Scientist: The target is the phage tail assembly chaperone from Methylomagnum ishizawai: MPETTLSIGAVDFAFTVDHTAINTFLNDTTPADKIGPAFNFVMGCVAPDQKAALKNALTSGGEIKGILALQVAGTLVEEGADTVKVAVKKPKPKPSA

The starting minibinder is: SLAATGYILTEEQVAALTPDERAIAIMNAQAMIFLKKLAVRYYSKMLEEAIAEGDKKSAREYRRIVKTNTRELNEYIDFLNLLLAAA

Here is the predicted structure of the unmutated complex.
Amino acid sequence: MPETTLSIGAVDFAFTVDHTAINTFLNDTTPADKIGPAFNFVMGCVAPDQKAALKNALTSGGEIKGILALQVAGTLVEEGADTVKVAVKKPKPKPSA
Amino acid sequence: SLAATGYILTEEQVAALTPDERAIAIMNAQAMIFLKKLAVRYYSKMLEEAIAEGDKKSAREYRRIVKTNTRELNEYIDFLNLLLAAA
């Protein structure tokens, strides 16, 4: 259950990425439909309570911000591939947090 | 239009594109290059892991996937260069 945190539009989003999600994204992508699979992948990996906020960050007027969606998806693939082999050591929780 | 499909066009088809169509085709080619590079890097890591685990069946499959994506990446790079030269 490795978690990756990305800042998008000054908001921190938590993602959980596994190899199944990565494989689905990379296999669903076609020359004619690149943005949809990227968006679906990113939305499927984000913490459930952050889905609405992420959708707002990745859309404008009901349309997906395609470049941003691709950039986020790419970052998650790179981080997800690395974190599966190596556990990321978490910072110690602060007492008041 | 053919420029909006994201598929590789022939030299003759590229020559027939308007400037707006060529800009769309360039953007699509760049996105495909990005995605193919991502696939090559990801599946190369999976290949390394399969080899380290002694999983010969997975290693053989990942090696094939890396080869296919690398070929397609090079094809899209050539296509992008054709589009840029036509501008």

Colleague: All structures and binding effects here are computed, not measured.

Scientist: In the binder's second helix, A31 touches target K34, and L35 touches target F25, T29, K34 and L70. Will the target be bound less tightly after A31Q+L35I?

Colleague: No, more tightly, by prediction, so this becomes the template. Q31 also reaches L70, while I35 gives up K34. The longer glutamine may fill unused space, but either mutation could be responsible.

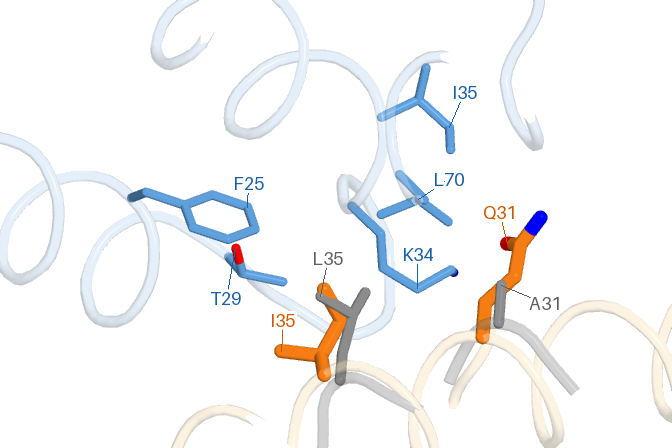
A31Q+L35I near target F25, T29, K34 and L70, with old side chains gray, new ones orange and target residues blue. Only one of the repeated predictions is pictured each time, with dashes for its possible hydrogen bonds; the text goes by what most predictions agree on, which may be fewer bonds.

Scientist: Further along, binder L38 meets target G74, V77 and E78. Y42 hydrogen-bonds to target H19 and contacts I22, L26, V77 and A81; K45 also touches A81. Does L38A+Y42M+K45N reduce affinity?

Colleague: Yes, predicted affinity falls sharply, and no reliable complex emerges. Shrinking the leucine and removing the ring probably strips away hydrophobic contact.

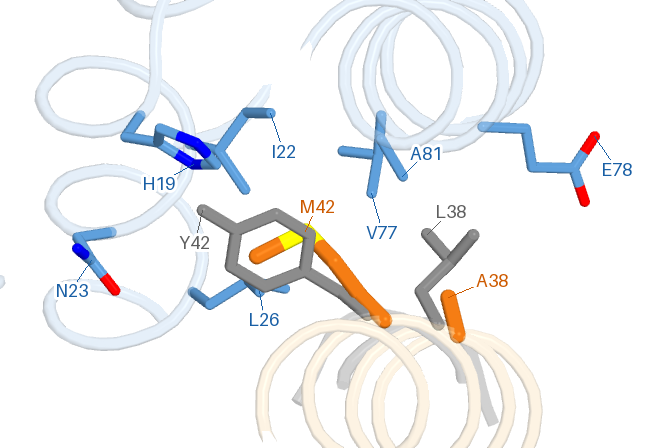
Y42M and L38A overlaid on the template's pose, near target H19, I22, L26 and V77.

Scientist: Binder M32 lies against target P31 and K34. Is M32N harmful or helpful?

Colleague: Neither; it is predicted to be roughly neutral and isn't kept. Asparagine retains those contacts and hydrogen-bonds to P31's backbone, while binder I35 picks up K34. The new bond may just offset methionine's lost nonpolar surface.

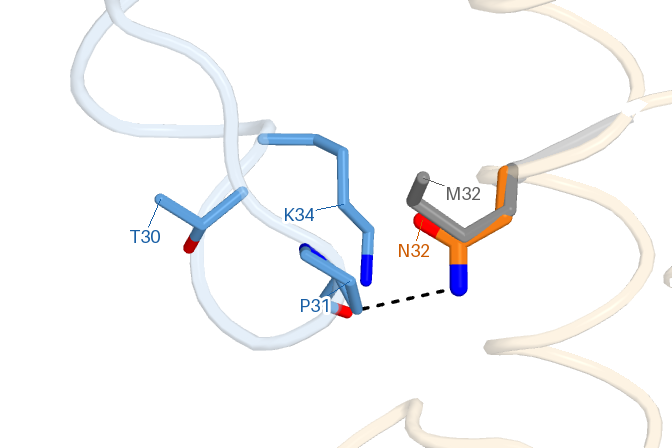
M32N beside target T30, P31 and K34.

Scientist: Binder I8, in a loop, has no lasting target contact. What would you expect from I8P+M32N+Y42F, which also alters the residues facing target P31 and H19?

Colleague: Probably stronger binding, and this becomes the template. N32 again bonds to P31's backbone. F42 loses the H19 hydrogen bond and V77 contact but adds target N23, so the hydroxyl seems dispensable. P8 stays off the target, though it might stiffen the loop. Since M32N alone is neutral, the gain presumably involves another mutation.

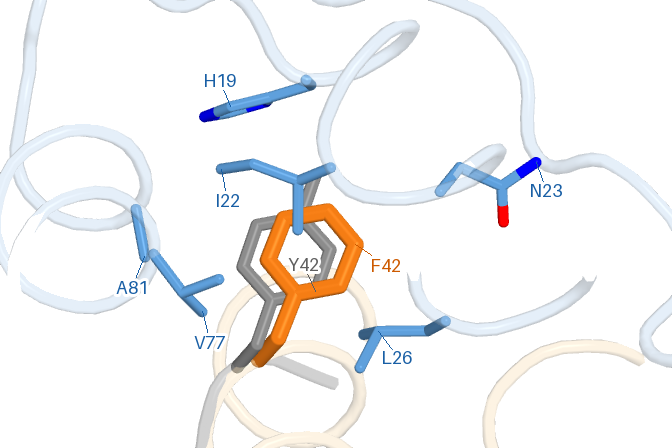
Y42F among target H19, I22, N23 and L26.

Scientist: Binder P8 makes no contact, Q31 touches target K34 and L70, and I35 touches F25, T29 and K34. If we introduced P8I+Q31E+I35L, should we expect improvement?

Colleague: No, expect a steep decline. E31 forms a salt bridge with K34 and L35 reaches L70, but binder N28 loses its hydrogen bond to K34, and N32 its bond to P31. Disturbing that network may outweigh the additions.

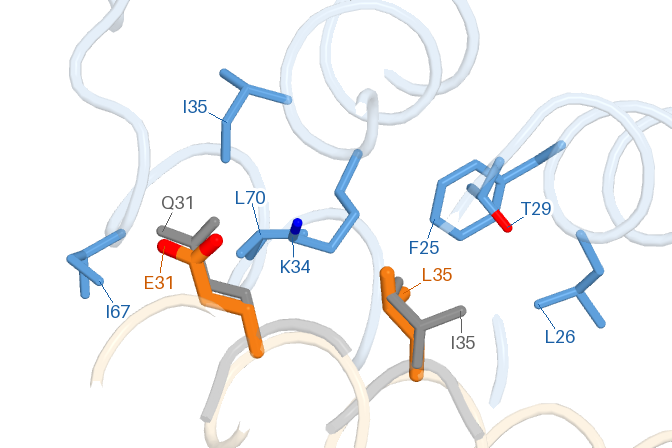
I35L and Q31E near target F25, T29, K34 and L70.

Scientist: Binder N28 bonds to target K34, F42 sits against the H19–L26 stretch, and third-helix E61 grazes target P93 and P95. Will binding be looser after N28W+F42Q+E61D?

Colleague: Yes, far looser in the prediction, with no dependable placement. Glutamine may suit the hydrophobic I22 and L26 poorly, and tryptophan may crowd K34.

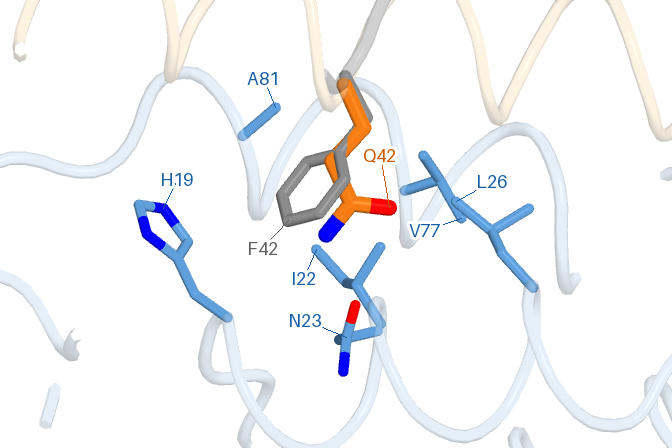
F42Q overlaid on the template's pose, near target H19, I22 and L26.

Scientist: Binder Q31 contacts target K34 and L70, and N32 bonds to target P31. Does Q31A+N32E reduce affinity?

Colleague: Yes, it reduces predicted affinity. E32 pairs with K34's charge, but the L70 contact, the P31 bond and binder N28's bond to K34 all disappear. The salt bridge apparently cannot repay that.

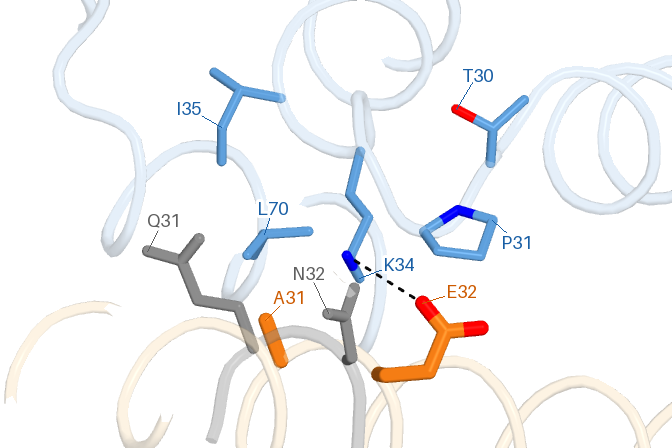
N32E and Q31A near target P31, K34 and L70.

Scientist: Binder Q31 adjoins target K34, R41 forms a salt bridge with target E78, and Y62 touches target P93. Is Q31R+R41I+Y62F harmful or helpful?

Colleague: Very harmful in the model, which finds no convincing binding arrangement. Arginine could repel K34, and isoleucine cannot pair with E78, though their effects aren't separated.

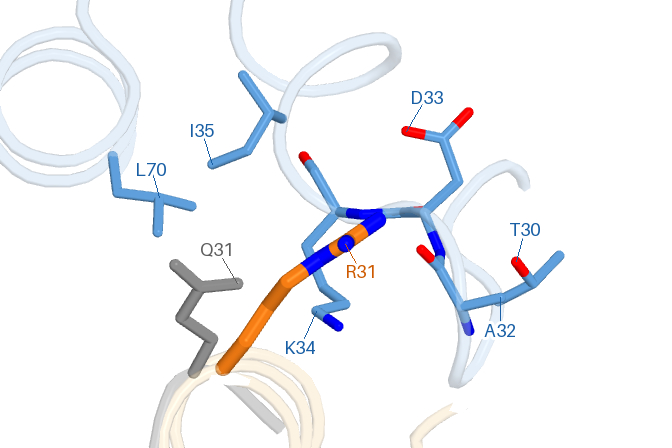
Q31R overlaid on the template's pose, near target D33, K34 and L70.

Scientist: Binder N28 bonds to target K34, I35 rests against F25 and T29, and E61 skims the target's tail. What would you expect from N28S+I35R+E61Q?

Colleague: Much weaker binding, likely; the binder's position becomes uncertain. Arginine would bring charge into a partly hydrophobic patch beside a lysine, and serine may be too short to reach K34.

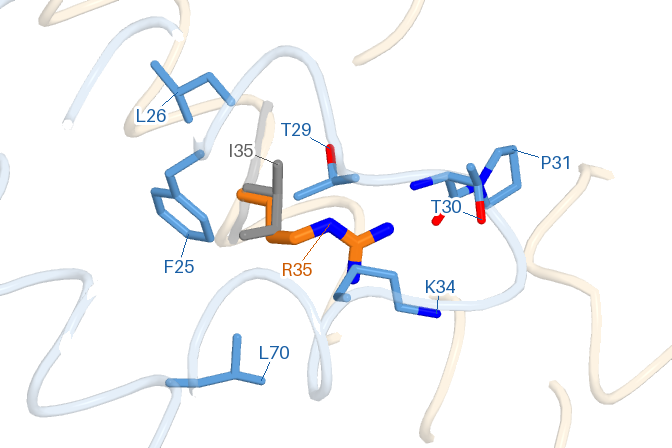
I35R overlaid on the template's pose, near target F25, T29 and K34.

Scientist: Binder Q31 touches target K34 and L70, F42 faces H19 and I22, and S58 touches P93. Should Q31E+F42Y+S58E improve the binder?

Colleague: No, expect no meaningful change, so the template stays. E31 forms its salt bridge with K34, Y42 regains the H19 hydrogen bond, and E58 only brushes target K90. Either ring seems acceptable, and E31 alone is unlikely to explain the decline with P8I+Q31E+I35L.

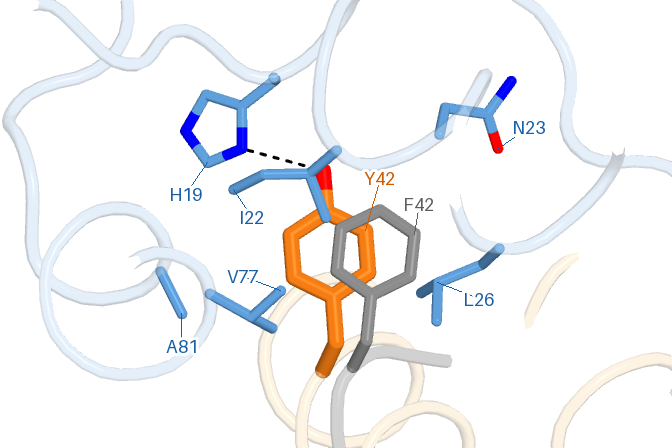
F42Y near target H19, I22, L26 and V77.

Scientist: Binder N81, in the third helix, has no consistent target contact. Will the target be held less tightly after N81K?

Colleague: No, about equally tightly, by prediction. Lysine finds no partner either, which probably explains it. It isn't kept.

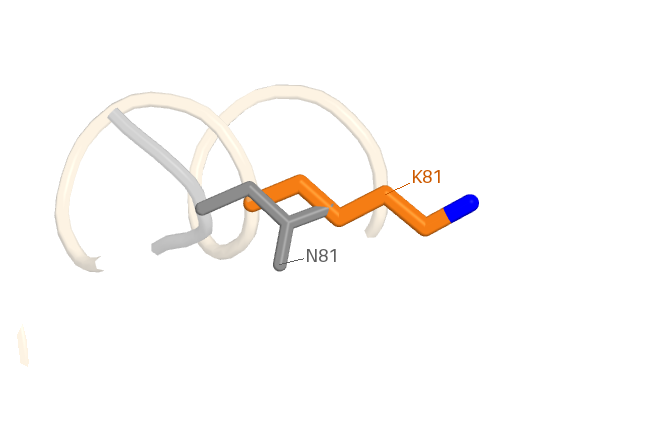
N81K, with no target residue close enough to draw.

Scientist: Binder L38 lies against target G74 and V77, while Y76 just reaches target P31. Does L38H+Y76K reduce affinity?

Colleague: Yes, greatly in the prediction, leaving no trustworthy complex. A polar ring may fit badly against glycine and valine, although replacing Y76 could also unsettle the binder's fold.

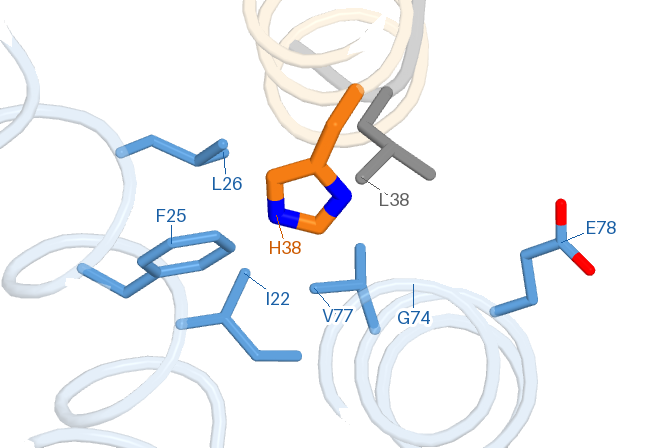
L38H overlaid on the template's pose, near target G74, V77 and E78.

Scientist: Binder R41 makes a salt bridge with target E78. Is R41K harmful or helpful?

Colleague: Neither, as modelled, and R41 stays. Lysine preserves the salt bridge, suggesting that either positive side chain serves. Binder Y62 leaves target P93 without evident cost.

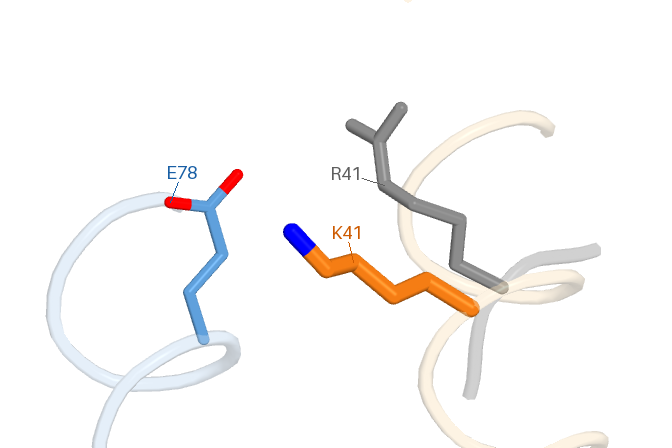
R41K beside target E78.

Scientist: Binder Y43 hydrogen-bonds to target N23 and leans on L26, while S58 touches target P93. What would you expect from Y43N+S58A?

Colleague: Weaker binding, likely. Neither replacement holds a target contact, and binder Y62 loses P93. Asparagine is probably too short to do tyrosine's job, though S58A may contribute.

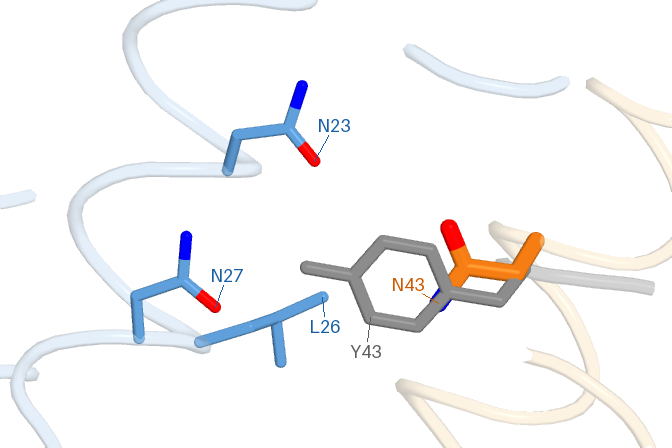
Y43N near target N23, L26 and N27.

Scientist: Binder F34 contacts target L70 and G74, and E49 forms a salt bridge with target K90. If we introduced F34L+E49D, should we expect improvement?

Colleague: No, expect little change; neither is kept. L34 only grazes L70, and D49 loses K90. Those contacts appear to be peripheral.

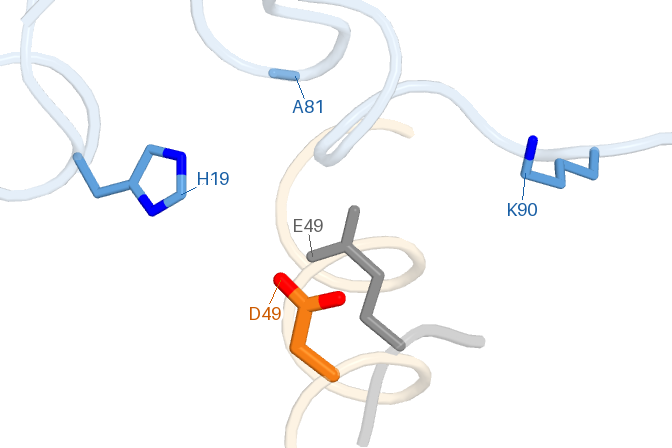
E49D near target H19, A81 and K90.

Scientist: Binder Y7, in the loop, touches target P31, and I35 touches F25, T29 and K34. Will binding be looser after Y7E+I35L?

Colleague: Yes, it is predicted to loosen. E7 still touches P31 and L35 adds L70, but binder N28's bond to K34 vanishes, as in the earlier I35L variant. Isoleucine may better accommodate that bond in this template, though I35L isn't isolated.

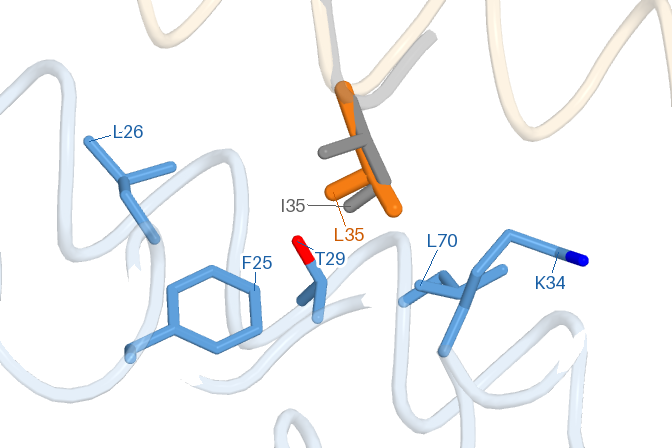
I35L near target F25, T29, K34 and L70.

Scientist: Binder Y43 engages target N23 and L26, and M46 touches target H19. Does Y43L+M46V reduce affinity?

Colleague: Yes, computed affinity drops sharply. Both shorter side chains lose contact, despite binder E49 picking up target V84. Reaching this target helix seems to take length as well as hydrophobicity.

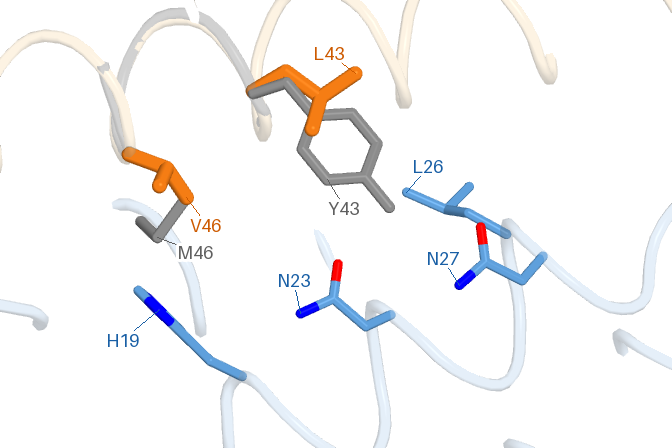
Y43L+M46V near target H19, N23 and L26.

Scientist: Binder N28 hydrogen-bonds to target K34. Is N28H harmful or helpful?

Colleague: Helpful, by prediction, and it becomes the template. Histidine keeps the bond and adds contact with target A32, while binder Q31 gains its own hydrogen bond to K34. The ring plausibly adds surface while helping organize the polar groups around that lysine.

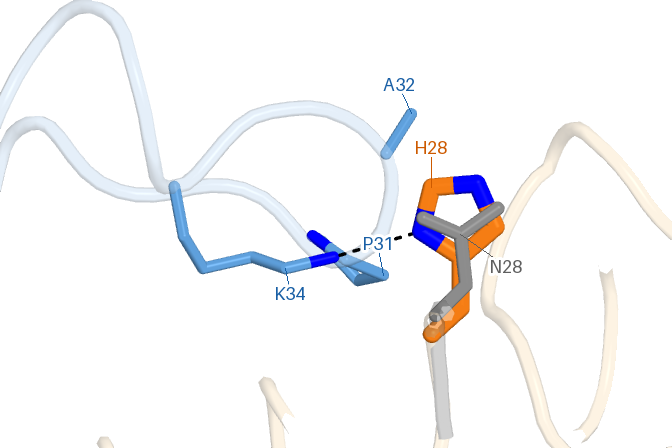
N28H beside target P31, A32 and K34.

Scientist: Which design is best overall?

Colleague: That one, carrying I8P+N28H+A31Q+M32N+L35I+Y42F, with far better predicted binding than the start: SLAATGYPLTEEQVAALTPDERAIAIMHAQQNIFIKKLAVRFYSKMLEEAIAEGDKKSAREYRRIVKTNTRELNEYIDFLNLLLAAA

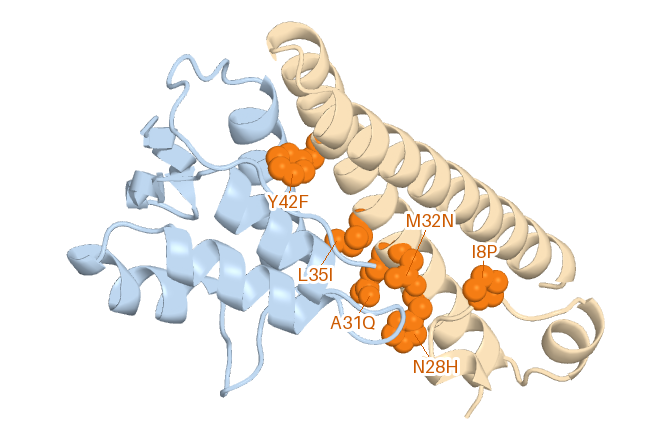
The final complex, with the target pale blue, the binder pale orange and side chains that differ from the start as orange spheres.

Scientist: What does this target want from a binder?

Colleague: The predictions favor an interface carried by the binder's second helix. At one end, H28, Q31 and N32 offer uncharged hydrogen-bonding groups to target K34, and N32 also bonds to P31's backbone. Binder T5 and Y7 hold the same target loop at A32 and P31.

In the middle, they favor isoleucine at binder position 35 against target F25 and T29, leucine at 38 against G74 and V77, and an aromatic ring at 42 against I22 and L26. Y43 and M46 supply the reach to target N23 and H19. A positive residue at 41 pairs with target E78 or, in the final model, D82.

They disfavor polar or charged replacements in that hydrophobic middle, shorter side chains at 38, 43 and 46, arginine beside target K34, and trading the hydrogen bonds around K34 for a salt bridge. Those warnings come from combined mutations, so the blame on any single position remains an inference.